Substitutions in a nanobody designed against FliL

The target is the flagellar protein FliL from Methylococcaceae.

Target sequence: MRTIATLLLALLLNAAWAAEEHGSSHGSEGNAENAGPAVEYVLMEPPVVVNLNGARRYLRADVQMLVEGAENIARIKTHMPALRHTLIMLYANRDPATLSNVQEREKLRAETLAEITKTLDQYGSSEGLKDIFFSGFLVQ

Starting nanobody, numbered sequentially rather than by an antibody scheme: EVQLVESGGGLVQTGDSLRLSCAASGSISSAELSAWFRQAPGKQRELVARVLSDGNTYYADFAKVRFTISRDTAKQTVYLQMSSLRPEDTAVYYCAVILEKKLYWGQGTQVTVSS

Predicted starting complex, target first:
């Protein structure tokens, strides 16, 4: 008798798959008519190339920025020249020895994020900038 | 081109742990970035954590203490270990990688945390 009552109580888990939310995520090249995730790693093109301290020493950095939100992505792309200038000034004439160490490279990444954030705040807002990383990093 | 398939989601209770896996259809050994994102209902997709090719990690503030990202390049798999789960962690979790400067997404796995 007790086991039959237990089975009847289990039926209230007819999980109508909660037709709660349909995510409509959609991407299209050349035309973002239906916004997908609105997340982009924006590559700074062309690479940042600066002279370092010492004869014929230079850095080439491929800088990627994680940006969330379509309005924020557009704002960052609009101000790309100012961001490039910020990075050129930040990187130029550094000691090459301080750029090969993993810990110093992480320090530079953190400085880069901070300086880009400051530049964007001068032009309105750094909203949506979440991360930066080097997808290429060459010291010659 | 690579395809990513997430697994390990489900319904759990507050305080539980959960491990998400992301299996890649090809090599991710040279991936510039491997990452987990999440998207809660009515919200924008947001970074949870990412790991770079040199092993450097970055975590969103909500994830710094409770979540760990890792890779197993022998298995072509990216993991997210989640602990001390809370109802606000309820979302679809997406795996992502950058290969050759292109971003690839998985289809997502649902995580639901009940009180």
């Amino acid at each position: 008798m007790r086991t039959i009552a237990t089975l009847l109580l289990a039926l209230l888990l007819n999980a109508a798959w909660a037709a709660e939310e349909h995510g409509s995520s959609h991407g299209s090249e050349g035309n973002a008519e239906n916004a997908g995730p609105a997340v982009e790693y924006v590559l700074m093109e062309p690479p940042v190339v600066v002279n370092l301290n010492g004869a014929r020493r230079y850095l080439r950095a491929d800088v990627q920025m994680l940006v969330e939100g379509a309005e924020n992505i557009a704002r960052i792309k609009t101000h790309m020249p100012a961001l490039r200038h910020t990075l050129i000034m930040l990187y130029a004439n550094r000691d090459p020895a301080t750029l090969s160490n993993v810990q110093e490279r992480e320090k530079l990444r953190a400085e880069t994020l901070a300086e880009i954030t400051k530049t964007l705040d001068q032009y309105g807002s750094s909203e949506g900038l979440k991360d930066i990383f080097f997808s290429g990093f060459l010291v010659q | 081109e690579v395809q990513l398939v997430e697994s390990g989601g489900g319904l759990v209770q507050t305080g539980d742990s959960l491990r998400l896996s992301c299996a890649a259809s090809g090599s991710i050994s040279s991936a510039e970035l491997s990452a987990w994102f999440r998207q809660a209902p009515g919200k924008q997709r947001e970074l949870v954590a990412r790991v770079l090719s040199d092993g450097n990690t970055y975590y969103a503030d909500f994830a710094k203490v409770r979540f760990t990202i890792s890779r197993d390049t022998a298995k072509q798999t990216v993991y997210l270990q989640m602990s001390s789960l809370r109802p606000e962690d309820t979302a679809v979790y997406y795996c992502a990688v950058i290969l050759e400067k292109k971003l690839y997404w998985g289809q997502g796995t649902q995580v639901t945390v009940s009180s």

Every structure and outcome here is a computed view of the interface, not a laboratory measurement.

The first variant makes the substitution Leu33→Ala in CDR1 of the binder, where the leucine rests against the target's Tyr41 and Phe133. Computed binding goes down sharply, so the starting design remains the incumbent, the best design so far and the basis for the next variant. No reliable placement on the target emerges. Alanine is probably too short to cover these aromatic rings.

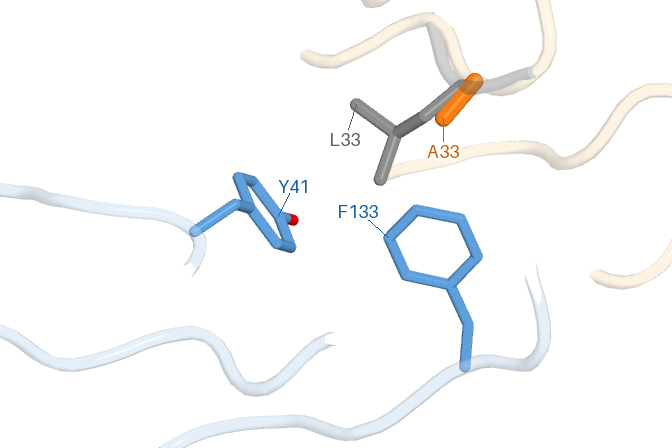
Leu33→Ala laid onto the incumbent's pose, with the old side chain in gray, the new one in orange, and target Tyr41 and Phe133 in blue. These views use one predicted model apiece and draw its polar contacts as dashes; the discussion ignores those that don't recur across predictions.

Lys101→Ser replaces a CDR3 lysine that forms a salt bridge with the target's Asp62. The calculation strongly disfavors it and leaves the binding mode uncertain. Serine is polar, but it has neither the charge nor the reach of lysine, so the lost bridge is the likely cause.

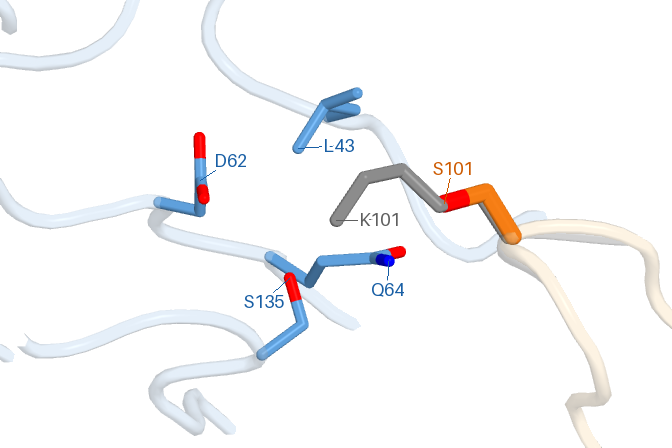
Lys101→Ser overlaid on the incumbent's pose, with target Leu43, Asp62, Gln64 and Ser135.

Lys101→Leu puts a hydrophobic side chain in place of the same partner of target Asp62. Computed binding again falls steeply, with no dependable pose. Leucine could mimic some of lysine's hydrocarbon stem, so the results together suggest that the charged tip is what matters.

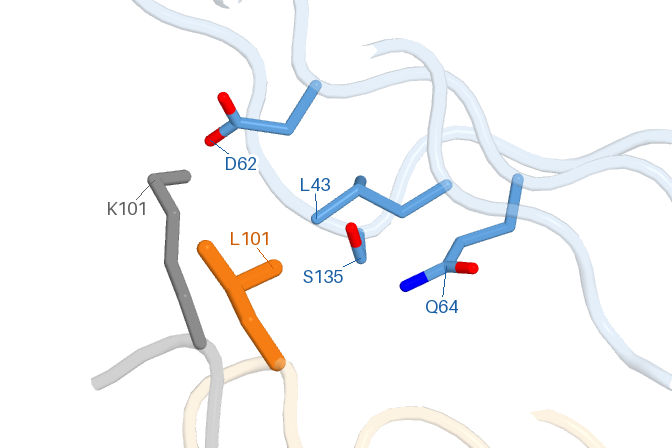
Lys101→Leu with target Leu43, Asp62, Gln64 and Ser135.

The next variant pairs Glu32→Leu in CDR1 with Tyr58→Glu in CDR2. The binder's Glu32 only grazes target Gln64, Phe133 and Ser135, while its Tyr58 lies against target Asp131 and hydrogen-bonds to the backbone of target Lys130. The pair is heavily disfavored, and its contacts cannot be assigned. A glutamate beside Asp131 may be repelled, although the effects of the two substitutions cannot be separated.

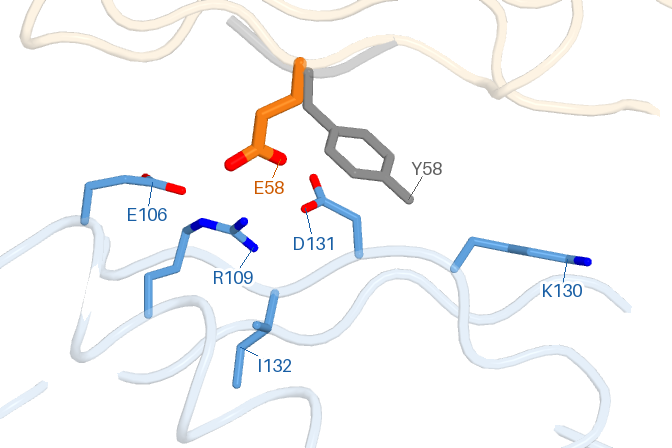
Tyr58→Glu superimposed on the incumbent's pose, with target Glu106, Arg109, Lys130, Asp131 and Ile132.

Leu33→Phe and Asn56→Phe come together, replacing the leucine on target Tyr41 and Phe133 and a CDR2 asparagine that just brushes target Glu106. Computed binding drops a long way, and the nanobody finds no clear orientation. Aromatic rings often pack well together, but phenylalanine may be too bulky at position 33. The new ring at position 56 could also be responsible.

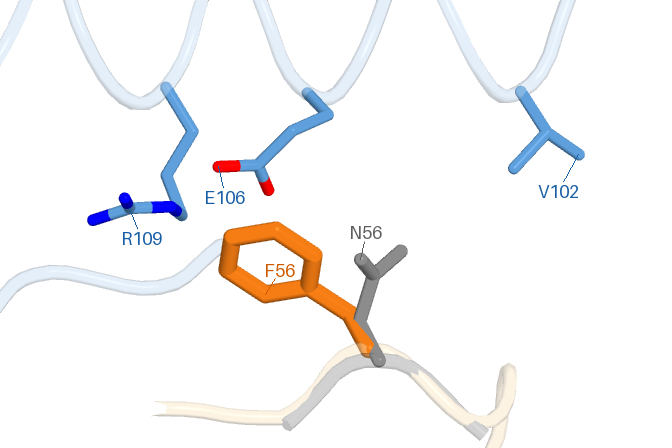
Asn56→Phe laid onto the incumbent's pose, with target Val102, Glu106 and Arg109.

Ile98→Val removes one carbon from a CDR3 side chain that, like the binder's Leu33, sits against target Tyr41 and Phe133. The variant is disfavored, though less severely than the earlier ones. Its pose is uncertain, but valine keeps the branched, hydrophobic character of isoleucine, which points to reduced reach as the cost.

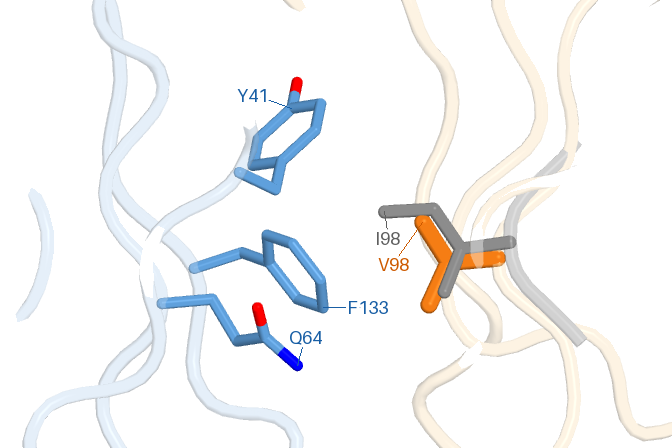
Ile98→Val with target Tyr41, Gln64 and Phe133.

Leu33→Met with Ile98→Ala alters both of those binder residues on target Tyr41 and Phe133. The calculation disfavors the combination by a wide margin and yields no trustworthy complex. Methionine is a fairly conservative replacement for leucine, whereas alanine shortens position 98 even more than valine does. A gap there is plausible, but this variant does not clear the methionine.

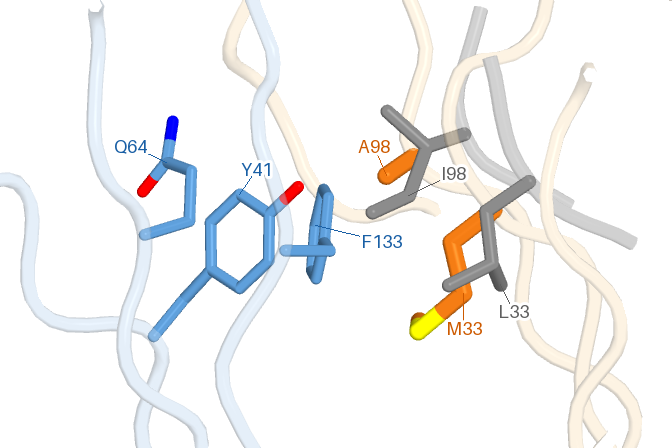
Leu33→Met and Ile98→Ala with target Tyr41, Gln64 and Phe133.

Arg50→Trp changes a CDR2 residue with mixed surroundings: the arginine forms a salt bridge with target Asp131 but also lies near the positive charge of target Arg109. Computed binding goes far down, and no convincing pose remains. Any relief from repulsion seems to be outweighed by the lost bridge, perhaps compounded by the bulk of the indole ring.

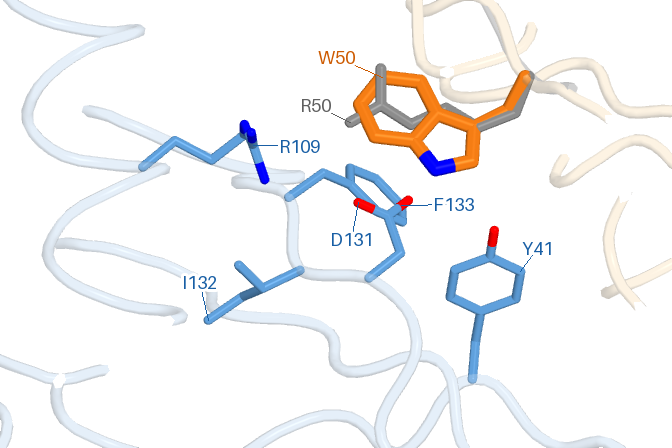
Arg50→Trp overlaid on the incumbent's pose, with target Tyr41, Arg109, Asp131, Ile132 and Phe133.

Leu33→Lys and Ile98→Tyr exchange the aliphatic side chains on target Tyr41 and Phe133 for a charged one and an aromatic one. This variant is strongly disfavored and cannot be placed with confidence. Burying a lysine's charge is generally costly, and tyrosine may crowd the same patch, so either could account for the result.

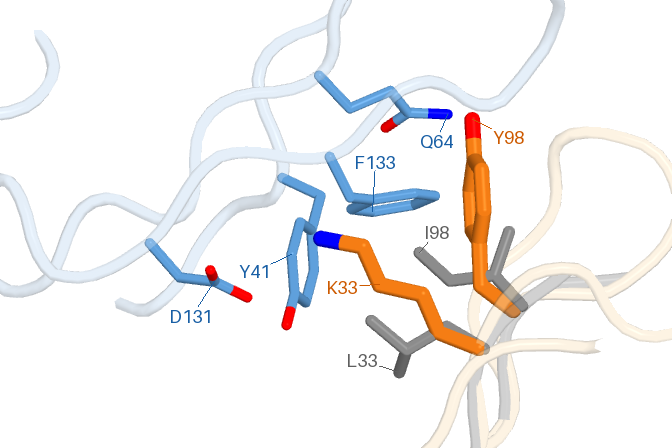
Leu33→Lys and Ile98→Tyr laid onto the incumbent's pose, with target Tyr41, Gln64, Asp131 and Phe133.

Leu33→Gly with Ile98→Pro acts on the same contacts with target Tyr41 and Phe133. A large fall in computed binding follows, with the interface unresolved. Glycine has no side chain to pack, and proline restricts the backbone and removes its amide hydrogen. The pair may therefore disturb loop shape as well as hydrophobic contact.

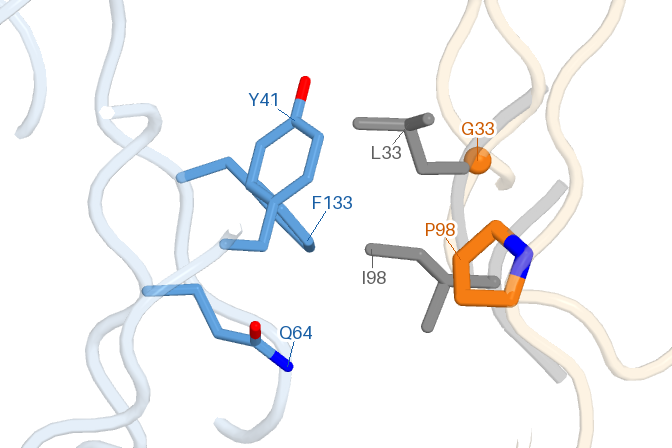
Leu33→Gly and Ile98→Pro superimposed on the incumbent's pose, with target Tyr41, Gln64 and Phe133.

Arg50→Ala trims the arginine that pairs with target Asp131, near target Arg109, to a methyl group. The calculation strongly disfavors it and settles on no clear arrangement. Alanine is unlikely to crowd anything, so bulk alone does not explain the losses at this position. The missing salt bridge is a more likely common cause.

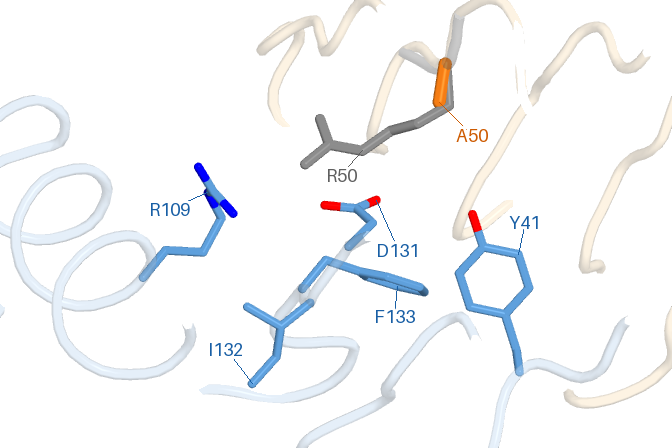
Arg50→Ala overlaid on the incumbent's pose, with target Tyr41, Arg109, Asp131, Ile132 and Phe133.

Arg50→Pro swaps that same partner of target Asp131 for a small, rigid ring. Computed binding goes down steeply here too, without a reliable pose. Proline cannot form the salt bridge, and it may also distort the binder's backbone at the start of CDR2.

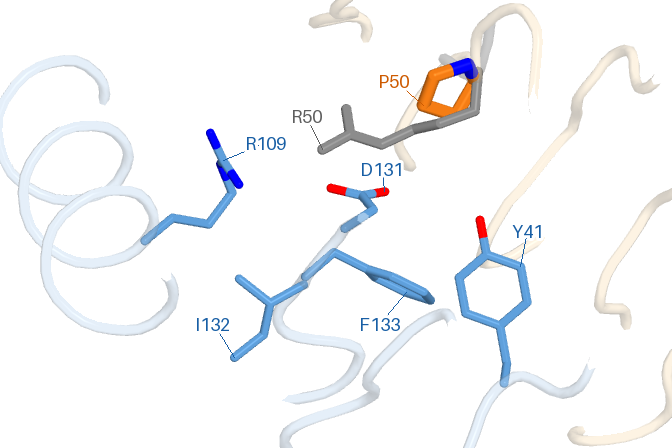
Arg50→Pro laid onto the incumbent's pose, with target Tyr41, Arg109, Asp131, Ile132 and Phe133.

Leu33→Ile replaces the leucine against target Tyr41 and Phe133 with its isomer. The variant is heavily disfavored, so the starting design is still the incumbent. There are no dependable new contacts to explain the loss. Since size and hydrophobicity hardly change, shape is the suspect: isoleucine branches closer to the backbone and may not meet the rings as leucine does.

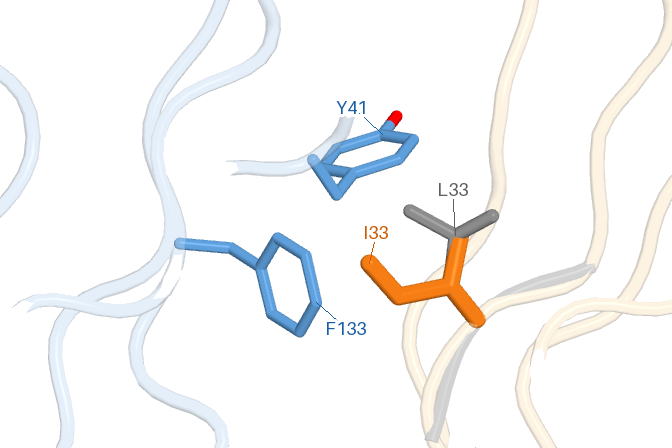
Leu33→Ile superimposed on the incumbent's pose, with target Tyr41 and Phe133.

Ile98→Met puts an unbranched side chain where isoleucine touches target Tyr41 and Phe133. Computed binding goes up sharply, and this variant becomes the incumbent. The binder's Met98 stays against both rings and also reaches target Gln64. Elsewhere, binder Glu32 settles against target Ser135, and binder Lys101 now packs against its salt-bridge partner, target Asp62.

Methionine is longer and more flexible than isoleucine, so it can probably follow the aromatic surface farther and let the neighboring residues seat more closely. That reading also fits the loss with the shorter valine.

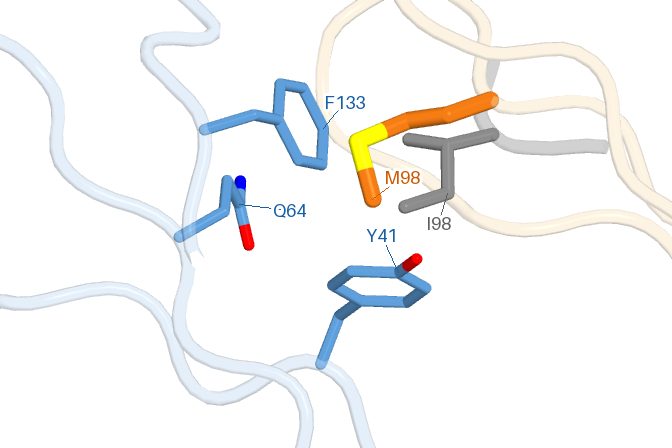
Ile98→Met with target Tyr41, Gln64 and Phe133.

With Met98 carried forward, the next variant adds Leu52→Val in CDR2 and Leu99→His in CDR3. The binder's Leu52 leans on target Phe133, while its Leu99 has no consistent contact with the target. The calculation favors the pair, and both substitutions enter the incumbent. Val52 still touches Phe133, and His99 likewise finds no steady partner. Binder Glu32 gains contact with Phe133, and binder Arg50 adds a hydrogen bond to the backbone of target Ile132.

The smaller valine may let its neighbors draw closer to this target strand, or histidine may influence the shape of CDR3. Neither substitution is tested alone, so the gain belongs to the pair.

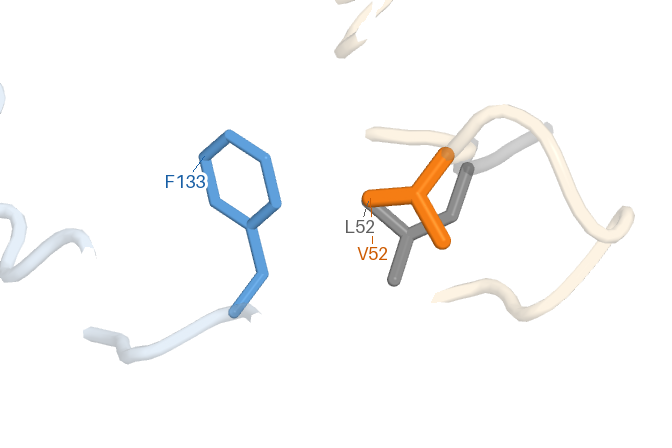
Leu52→Val with target Phe133.

Met98→Thr changes the binder residue that now spans target Tyr41, Gln64 and Phe133. Computed binding falls far below that of the incumbent, which keeps its methionine. Threonine makes only glancing contact with Phe133. It is short, branched and partly polar, so the result supports the inference that position 98 needs hydrophobic reach.

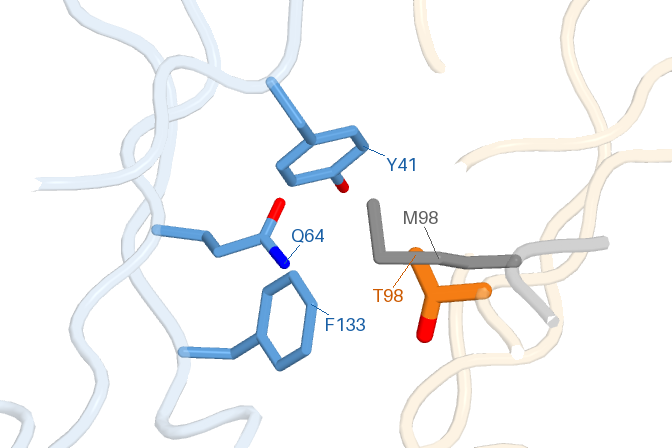
Met98→Thr with target Tyr41, Gln64 and Phe133.

Tyr58→Leu replaces the CDR2 tyrosine that lies against target Asp131 and hydrogen-bonds to the backbone of target Lys130. The variant is favored by the calculation and takes over as the incumbent. Leu58 keeps the contact with Asp131 and gives up the hydrogen bond, and the nanobody shifts on the target.

The contacts alone do not explain the gain. A smaller side chain may permit a better overall fit, and a hydrogen bond can be worth little when water is able to replace it. Leucine also brings no negative charge to Asp131, unlike the glutamate tried earlier as part of a pair.

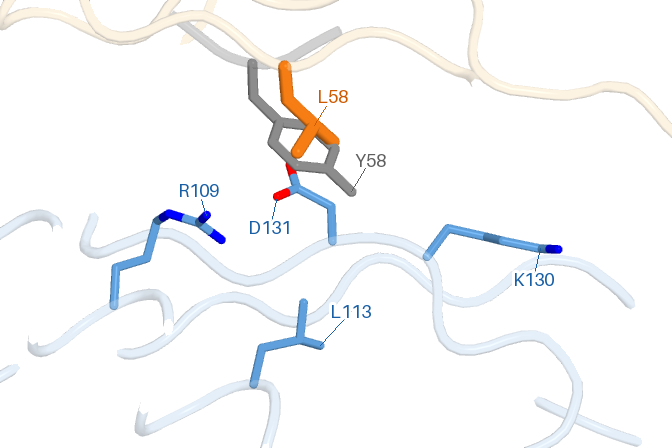
Tyr58→Leu with target Arg109, Leu113, Lys130 and Asp131.

The best design overall carries Leu52→Val, Tyr58→Leu, Ile98→Met and Leu99→His. Its computed binding is far above that of the starting nanobody, and its interface is predicted with confidence.

Final sequence: EVQLVESGGGLVQTGDSLRLSCAASGSISSAELSAWFRQAPGKQRELVARVVSDGNTLYADFAKVRFTISRDTAKQTVYLQMSSLRPEDTAVYYCAVMHEKKLYWGQGTQVTVSS

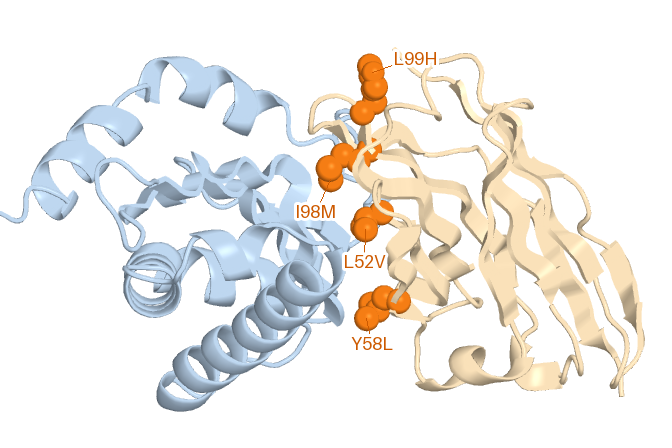
The whole final complex, with the target in pale blue, the binder in pale orange, and the side chains that differ from the start as orange spheres.

Against this target, the predictions favor a binder that covers FliL's Tyr41 and Phe133 with closely fitted, nonaromatic hydrophobic side chains. That means leucine at binder position 33, where even isoleucine is strongly disfavored, and a long, flexible methionine at 98 that also reaches target Gln64. Valine at 52, favored together with histidine at 99, is enough to keep contact with Phe133.

Around that patch, the predictions favor long, positively charged side chains facing the target's aspartates: binder Arg50 for Asp131, despite the nearby target Arg109, and binder Lys101 for Asp62. At binder position 58, leucine is preferred to tyrosine. The framework extends the modelled interface, with the binder's Phe37, Gln44, Arg45, Leu47 and Trp105 meeting the target surface formed by Pro37, Ala38, Val39, Leu66 and Glu68, although no variant tests these positions.

The calculation argues against removing either salt bridge, shrinking or reshaping the binder's Leu33, and shortening its side chain at 98. Glutamate at 58 and aromatic rings at 33, 56 or 98 also look unpromising, but that evidence comes only from paired substitutions.